Scientist: A tryptophan sits on a helix near the proline-rich tail of our target, a helix-turn-helix transcriptional regulator from Brevundimonas.

The target sequence is: MSIVAFPEADPEAVRVGERLRLWRERRNVSLEDLARGARIAVARLRRVEAGRERLAPPEVEALGRRLGVPAWALGAPPPAT

The starting nanobody is: QVQLVESGGGMVQPGGSLRLSCAASGFTISDYFSSWVRRAPGKGPEWVSYIVDDEDYTDYADSVKGRFTISRDNAKNTLYLQMNSLKPEDTALYYCARYQSSEDGDGETIWGQGTQVTVSS

Computed backbone of the complex, before any changes:
């Protein structure tokens, strides 16, 4: 059992963290640089990536912008049509 | 110019299957993030699935994982959503969407008109 996927864990937070790590790695961006660019504390972003903490909507938007992906690829609700 | 047209919706009993299509024109669908989004009656939009342009990476909402499959036919410039084991809670208007990031940091989403899926016993 991985440390980020306990039986009682928040499945949404775990999935968002996995998506964040996927895109960060695909874009070859360090967690420190991503956190700095999105104005999120590094320790907090590390917890988010581990699935231990949720992102606020503005944080998801900022991370998506830095990674070149839409916010909903990181778990945000889609925009209104 | 740029257009997405969904089709394949309809009425089906619980446990049934449907395949949605989204025909793209005015752009090459494999160059963009493409997704399916649904809007159930009285509810806000919910993303269902997306597919990434260059590696065929796919992802799904937990509520549909294992039952829905997103795919793309580049020769037909068309996105698909295969929906199996349908449940009444899958009843919704289904849209396909294309995301375009910009150099200015603003993204733009282009939507189709939607195709209705109704699952009732």
């Amino acid at each position: 059992m991985s440390i980020v996927a306990f039986p009682e864990a928040d499945p949404e937070a775990v999935r968002v963290g996995e998506r964040l790590r996927l895109w960060r790695e695909r874009r070859n961006v360090s967690l420190e640089d991503l956190a700095r660019g999105a104005r999120i504390a590094v320790a907090r972003l590390r917890r988010v990536e581990a699935g231990r903490e949720r992102l606020a909507p503005p944080e998801v938007e900022a991370l998506g912008r830095r990674l070149g992906v839409p916010a909903w690829a990181l778990g945000a609700p889609p925009p209104a049509t | 110019q740029v257009q997405l047209v969904e089709s394949g919706g309809g009425m089906v009993q619980p446990g049934g299957s449907l395949r949605l299509s989204c025909a793209a024109s005015g752009f090459t669908i494999s160059d963009y993030f493409s997704s399916w989004v649904r809007r159930a009656p009285g509810k806000g939009p919910e993303w269902v699935s997306y597919i990434v342009d260059d590696e065929d990476y796919t992802d799904y909402a937990d509520s549909v994982k294992g039952r829905f499959t997103i795919s793309r036919d580049n020769a037909k410039n068309t996105l698909y959503l295969q929906m199996n084991s349908l449940k009444p809670e899958d009843t919704a208007l289904y849209y396909c969407a294309r995301y375009q990031s910009s150099e200015d940091g603003d993204g733009e989403t282009i939507w189709g008109q939607g195709t209705q899926v109704t699952v009732s016993s």

How does the binder meet that tryptophan?

Colleague: Target W72 lies against binder S35, Y50 and Y99. Binder F33, Y50 and V52 meet target W23, while acidic side chains pair with target R15, R19 and R26. Numbering is sequential along each chain, with no antibody scheme. All structures and binding effects here are computed, not measured in a laboratory.

Scientist: In the first round, how do V52->Y and G105->W alter the interaction?

Colleague: It is predicted to diminish, so the starting design stays. Binder V52 rests on target W23, and G105 grazes target R65. The variant cannot be placed reliably. The large rings may crowd the interface, but neither can be singled out.

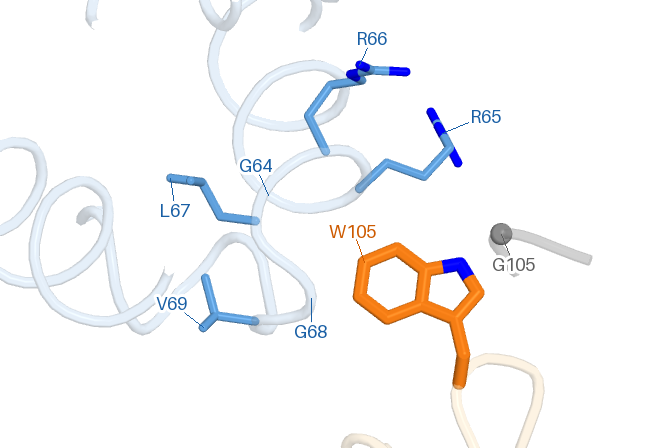
G105->W laid onto the earlier pose near target G64, R65 and G68, with the old residue gray, the new one orange and target residues blue. The close-ups each come from a single predicted structure, whose polar contacts are dashed; a bond that most other predictions lack is treated as absent in the text.

Scientist: Is the version with D53->E and T109->Y a better binder?

Colleague: Yes, it is predicted to be, and it becomes the best design so far. Binder D53 has no steady partner, whereas the longer E53 forms a salt bridge with target R27. In CDR3, T109 only brushes target W72, but Y109 packs against target P70, W72 and P79, while binder Y99 leaves W72. Aromatic rings suit proline and tryptophan surfaces, though either change could supply the gain.

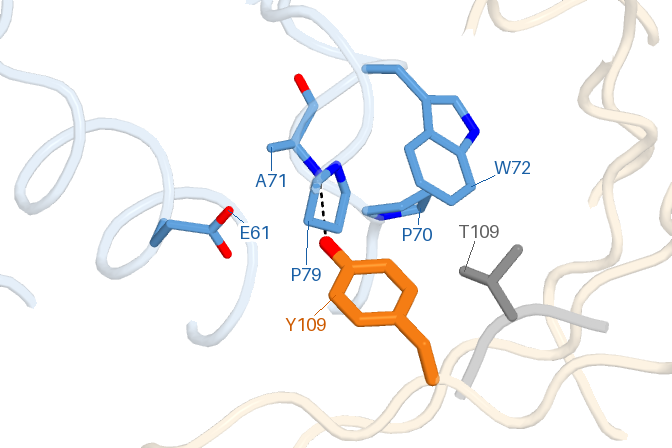
T109->Y beside target P70, A71, W72 and P79.

Scientist: Would it bind better or worse after Y50->N, Y99->I, S101->T and G107->N?

Colleague: Worse, by prediction. Binder Y50 covers target W23 and A73, Y99 lies along target G68 to P70, and S101 hydrogen-bonds to the backbone of target R65, which G107 skims. No dependable arrangement emerges afterward, perhaps because both tyrosine rings are gone.

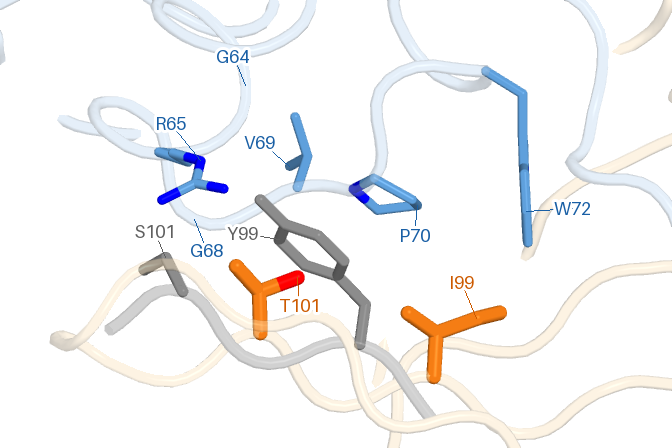
Y99->I and S101->T near target R65, G68, V69 and P70.

Scientist: Would F33->V, V52->A and S102->Q hurt the binder's grip?

Colleague: No, the predicted grip improves, and all three carry forward. Binder V33 keeps target P70 but gives up F33's packing with W23, V69 and A73. A52 eases off target W23, and Q102 newly grazes target R65. Elsewhere, binder D54 and D56 gain salt bridges with target R26, and binder W47 meets target R19. Smaller side chains may let the acidic CDR2 loop settle against that arginine-rich helix.

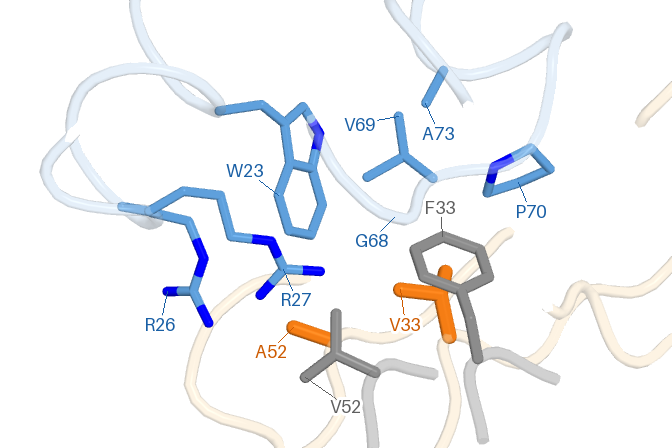
F33->V and V52->A near target W23, R26 and P70.

Scientist: In which direction do Y50->R, D59->S and Y109->N shift affinity?

Colleague: Predicted affinity drops steeply. The changes remove binder Y50's ring from target W23, D59's charge from target R19, and Y109, which by now also hydrogen-bonds to the backbone of target A71. The new contacts are uncertain, but extra positive charge plausibly suits this basic surface poorly.

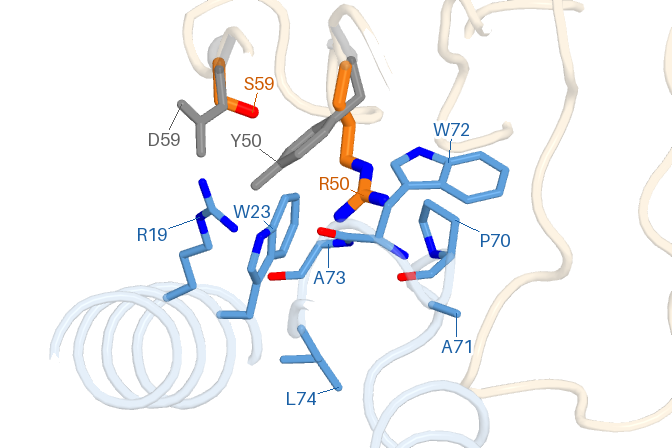
Y50->R and D59->S laid onto the earlier pose near target R19, W23 and A73.

Scientist: What do D56->G, D106->P and Y109->I do to the interaction?

Colleague: It is greatly diminished in the prediction. G56 loses the salt bridge to target R26, and P106 loses a faint touch on target R65. I109 still meets target W72 and P79, but not P70 or the A71 backbone. New hydrogen bonds from binder Y50 and Y99 to the target backbone apparently cannot compensate.

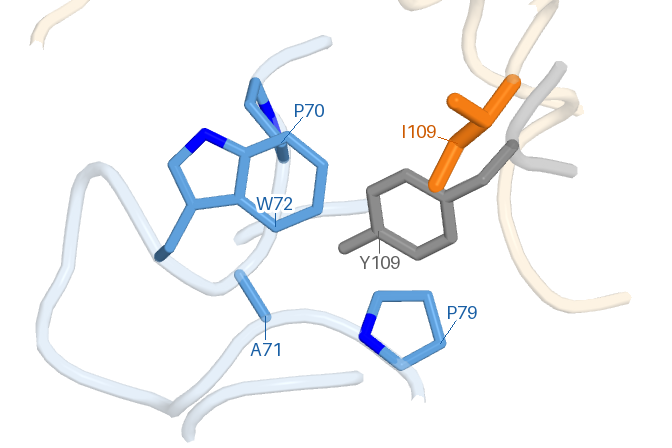
Y109->I beside target P70, A71, W72 and P79.

Scientist: Do S35->R, Y50->M, D54->G and Y57->I make a better binder than the best design so far?

Colleague: No, a far poorer one is predicted. Binder S35 hydrogen-bonds to target W72, D54 pairs with target R26, and both tyrosines touch target W23. The variant has no trustworthy placement, so it is only an inference that arginine is too bulky beside W72.

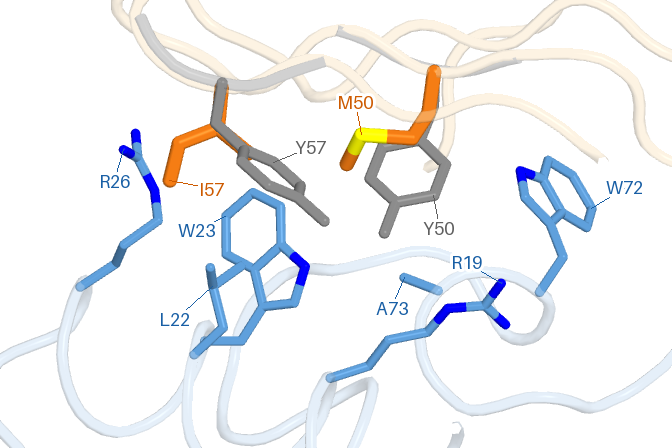
Y50->M and Y57->I laid onto the earlier pose near target L22, W23 and A73.

Scientist: Is binding better or worse after V33->F, E53->D and Y109->I?

Colleague: Much worse, as modelled. F33 regains target W23 and V69, and D53 keeps the salt bridge to target R27, but I109 has no steady contact. Target W72 also loses its hydrogen bond with binder S35 and its packing with binder V37. That suggests the trouble centres on W72.

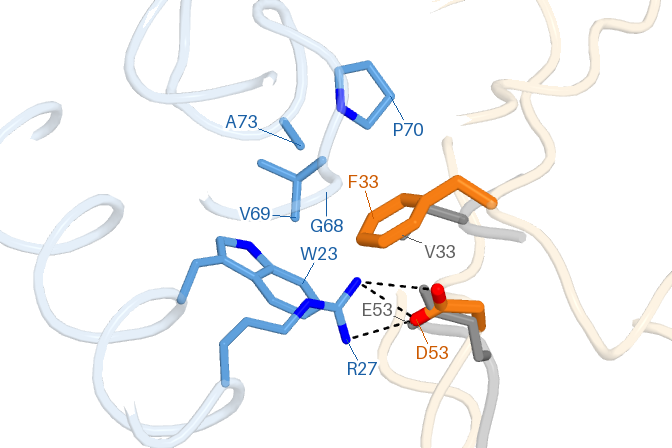
V33->F and E53->D near target W23, R27, V69 and P70.

Scientist: Would E53->K, Y57->I, Y99->S and S101->E hurt the grip?

Colleague: Yes, it is expected to weaken severely. Lysine puts a positive charge where E53 pairs with target R27. Binder Y57's ring on target L22 and W23 goes, as does Y99's on target G64 and G68 to P70, while S101 has no steady contact to lose. Repulsion and lost packing are plausible, though the new geometry is unresolved.

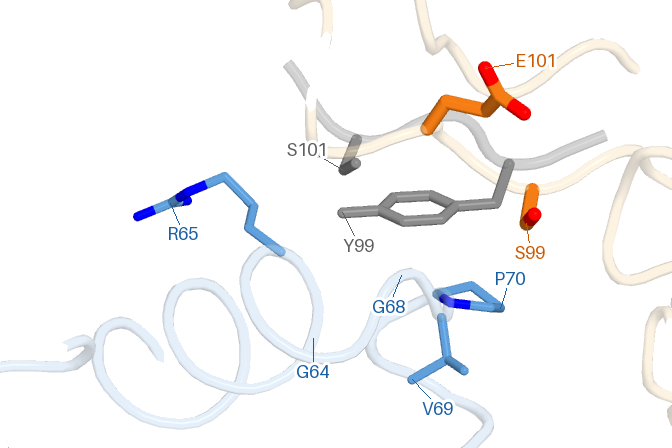
Y99->S and S101->E near target G64, R65, V69 and P70.

Scientist: Which way does affinity move with Y50->N, A52->G and Y109->K?

Colleague: Sharply downward, in the prediction. N50 leaves target W23 and only skims W72 and A73, while G52 loses alanine's light contacts. K109 keeps target W72 but drops P70, P79 and the A71 hydrogen bond. Neither a short amide nor a flexible lysine seems to replace a tyrosine's broad face.

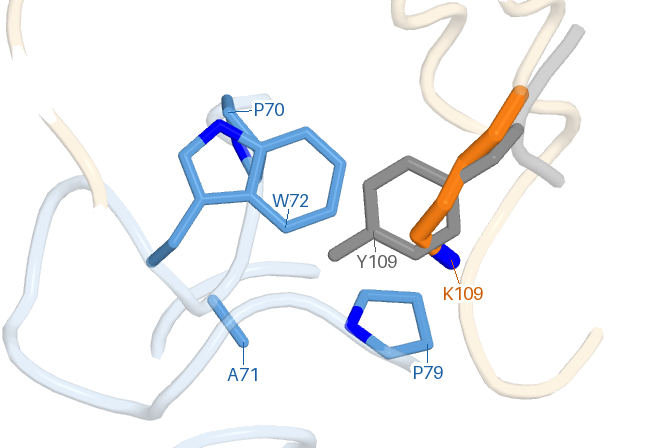
Y109->K beside target P70, A71, W72 and P79.

Scientist: How do S35->I, A52->W, Y57->I and A97->W alter the interaction?

Colleague: The computed interaction is greatly diminished. Binder S35 and A97 sit by target W72, and A52 by target W23, so enlarging them may overfill the space around the tryptophans. Y57's ring is lost too, and no convincing complex is available to separate these causes.

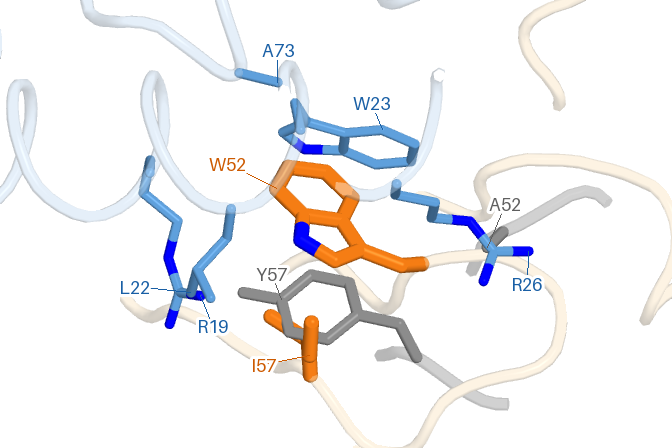
A52->W and Y57->I near target L22, W23 and R26.

Scientist: Is the version with E53->R, G105->P, D106->L and Y109->A a better binder?

Colleague: No, it is predicted to be far poorer. Binder G105 and D106 only brush target R65, so likelier causes are the reversed charge facing target R27 and the missing ring against target P70, W72 and P79. Where this variant would sit is unclear.

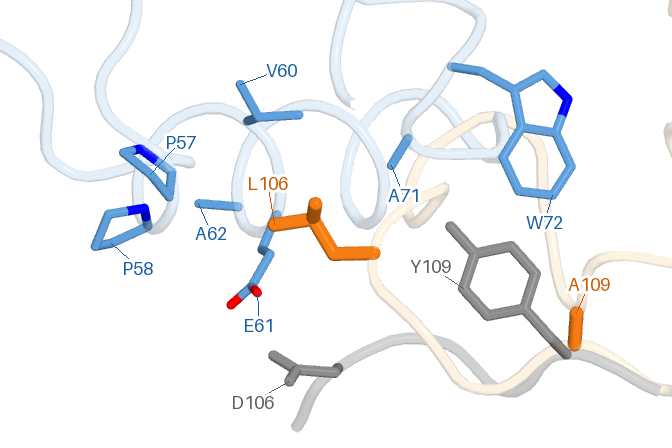
Y109->A and D106->L laid onto the earlier pose near target E61, A71 and W72.

Scientist: Would it bind better or worse after Y99->Q and Y109->L?

Colleague: Worse, the prediction says. Q99 retains target G68, V69 and P70 but loses G64. L109 holds only target W72 and lacks a hydroxyl to offer A71, and binder W47 leaves target R19. Both replacements seem to do just part of a tyrosine's job.

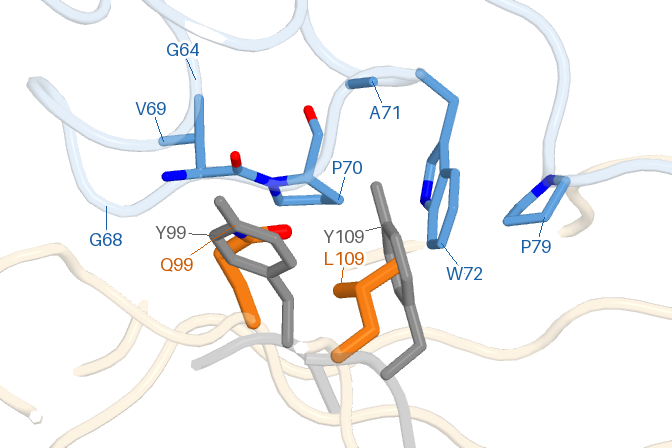
Y99->Q and Y109->L near target G64, P70, A71 and W72.

Scientist: Would E53->W, Y57->W, Y99->H and Y109->M hurt its hold on the target?

Colleague: Yes, the modelled hold is far weaker. Binder E53's charge no longer faces target R27, and the tyrosines against target L22, W23, P70 and W72 are replaced. The new contacts cannot be established, but merely being large or aromatic appears insufficient.

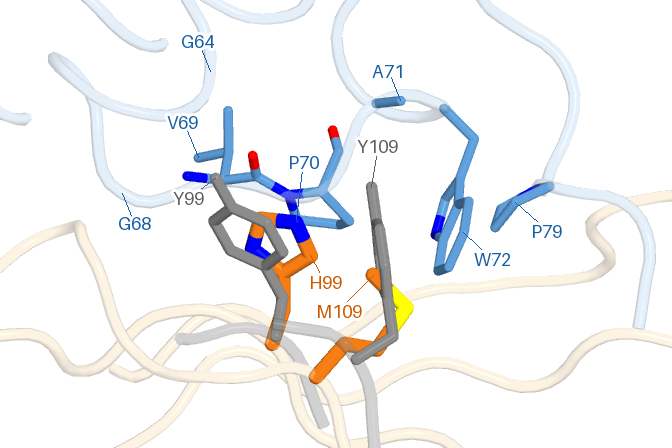
Y99->H and Y109->M laid onto the earlier pose near target V69, P70 and W72.

Scientist: Where do S35->I, Y50->I and Y99->M send affinity?

Colleague: Far downward, by prediction. Isoleucine cannot make binder S35's side-chain hydrogen bond to target W72, and the rings on target W23 and P70 disappear. No reliable fit results, suggesting that hydrophobicity alone does not replace shape and hydrogen bonding.

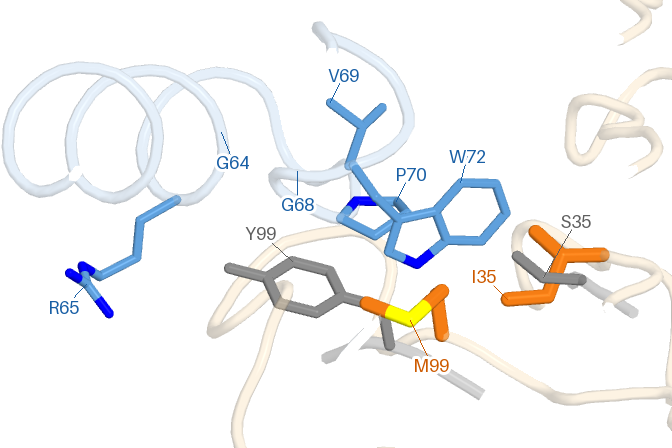
Y99->M and S35->I near target G68, V69, P70 and W72.

Scientist: How does the interaction respond to V33->P, S35->I, D59->L and G105->Y?

Colleague: It is predicted to diminish greatly. Beforehand, binder V33 touches target P70, S35 bonds to target W72, D59 pairs with target R19, and G105 grazes target R65. The variant's position is uncertain. Lost polar contacts could explain the drop, as could proline distorting CDR1.

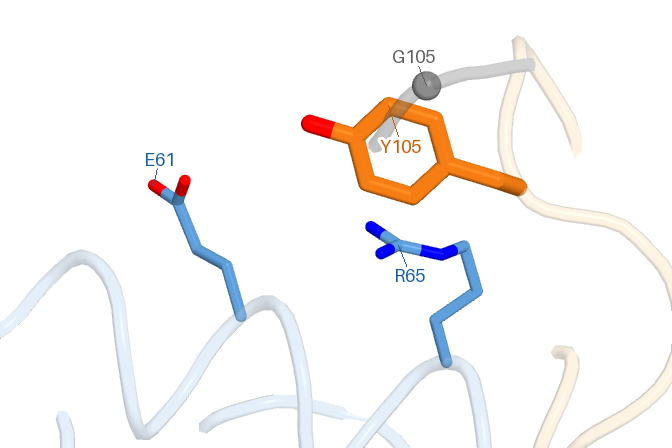
G105->Y laid onto the earlier pose near target E61 and R65.

Scientist: Do E55->G, S101->A, G105->E and D106->P give a better binder than the best design so far?

Colleague: Yes, a better one is predicted, and these changes are kept. Binder position 55 has no steady contact before or after. A101 packs against target R65, where S101 had no lasting partner. E105 lightly touches target E61 as well as R65, and P106 grazes E61 instead of R65. Binder G107 gains a backbone hydrogen bond to target E61, while binder W47 leaves target R19. Proline may steady CDR3, but it also appears in a much poorer variant, and no change is isolated.

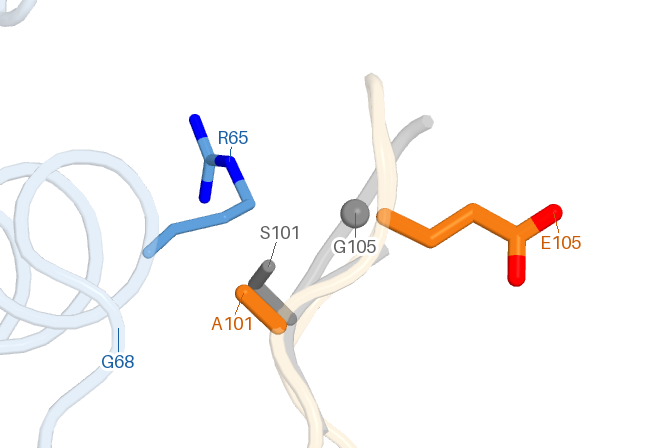
S101->A and G105->E near target R65 and G68.

Scientist: Which design is best overall?

Colleague: The one carrying F33->V, V52->A, D53->E, E55->G, S101->A, S102->Q, G105->E, D106->P and T109->Y. It is predicted to bind far better than the start, with a confidently modelled interface.

Its sequence is: QVQLVESGGGMVQPGGSLRLSCAASGFTISDYVSSWVRRAPGKGPEWVSYIAEDGDYTDYADSVKGRFTISRDNAKNTLYLQMNSLKPEDTALYYCARYQAQEDEPGEYIWGQGTQVTVSS

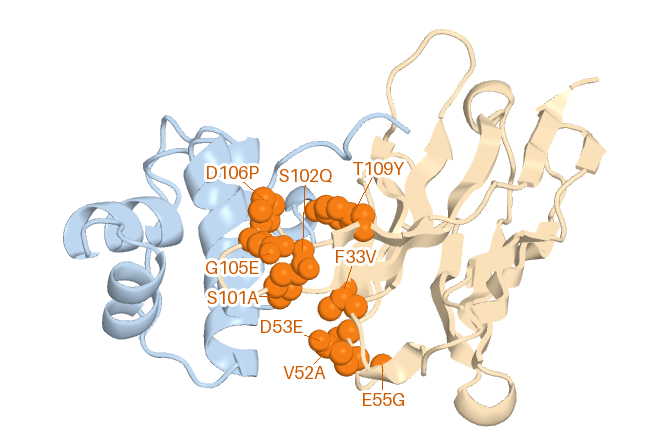
The whole final complex, with the target pale blue, the binder pale orange and side chains that differ from the start as orange spheres.

Scientist: What does this target want from a binder?

Colleague: The predictions favor tyrosines on its nonpolar patches: binder Y109 against target P70 and W72, bonding to the A71 backbone; Y99 along target G64 and G68 to P70; and Y50 and Y57 around target W23. They favor compact residues beside the tryptophans, with binder S35 and A97 at W72, and V33 and A52 at W23. Binder V37, W47 and W111 supply framework packing around target W72.

They also favor acids facing the arginines: binder E53 for target R27, D54 and D56 for R26, D59 for R19, and D62 for R15. They disfavor combinations that replace those tyrosines, put bulk at binder 35 or 52, remove paired acids or make position 53 positive. Because every round combines changes, each single-position preference remains an inference.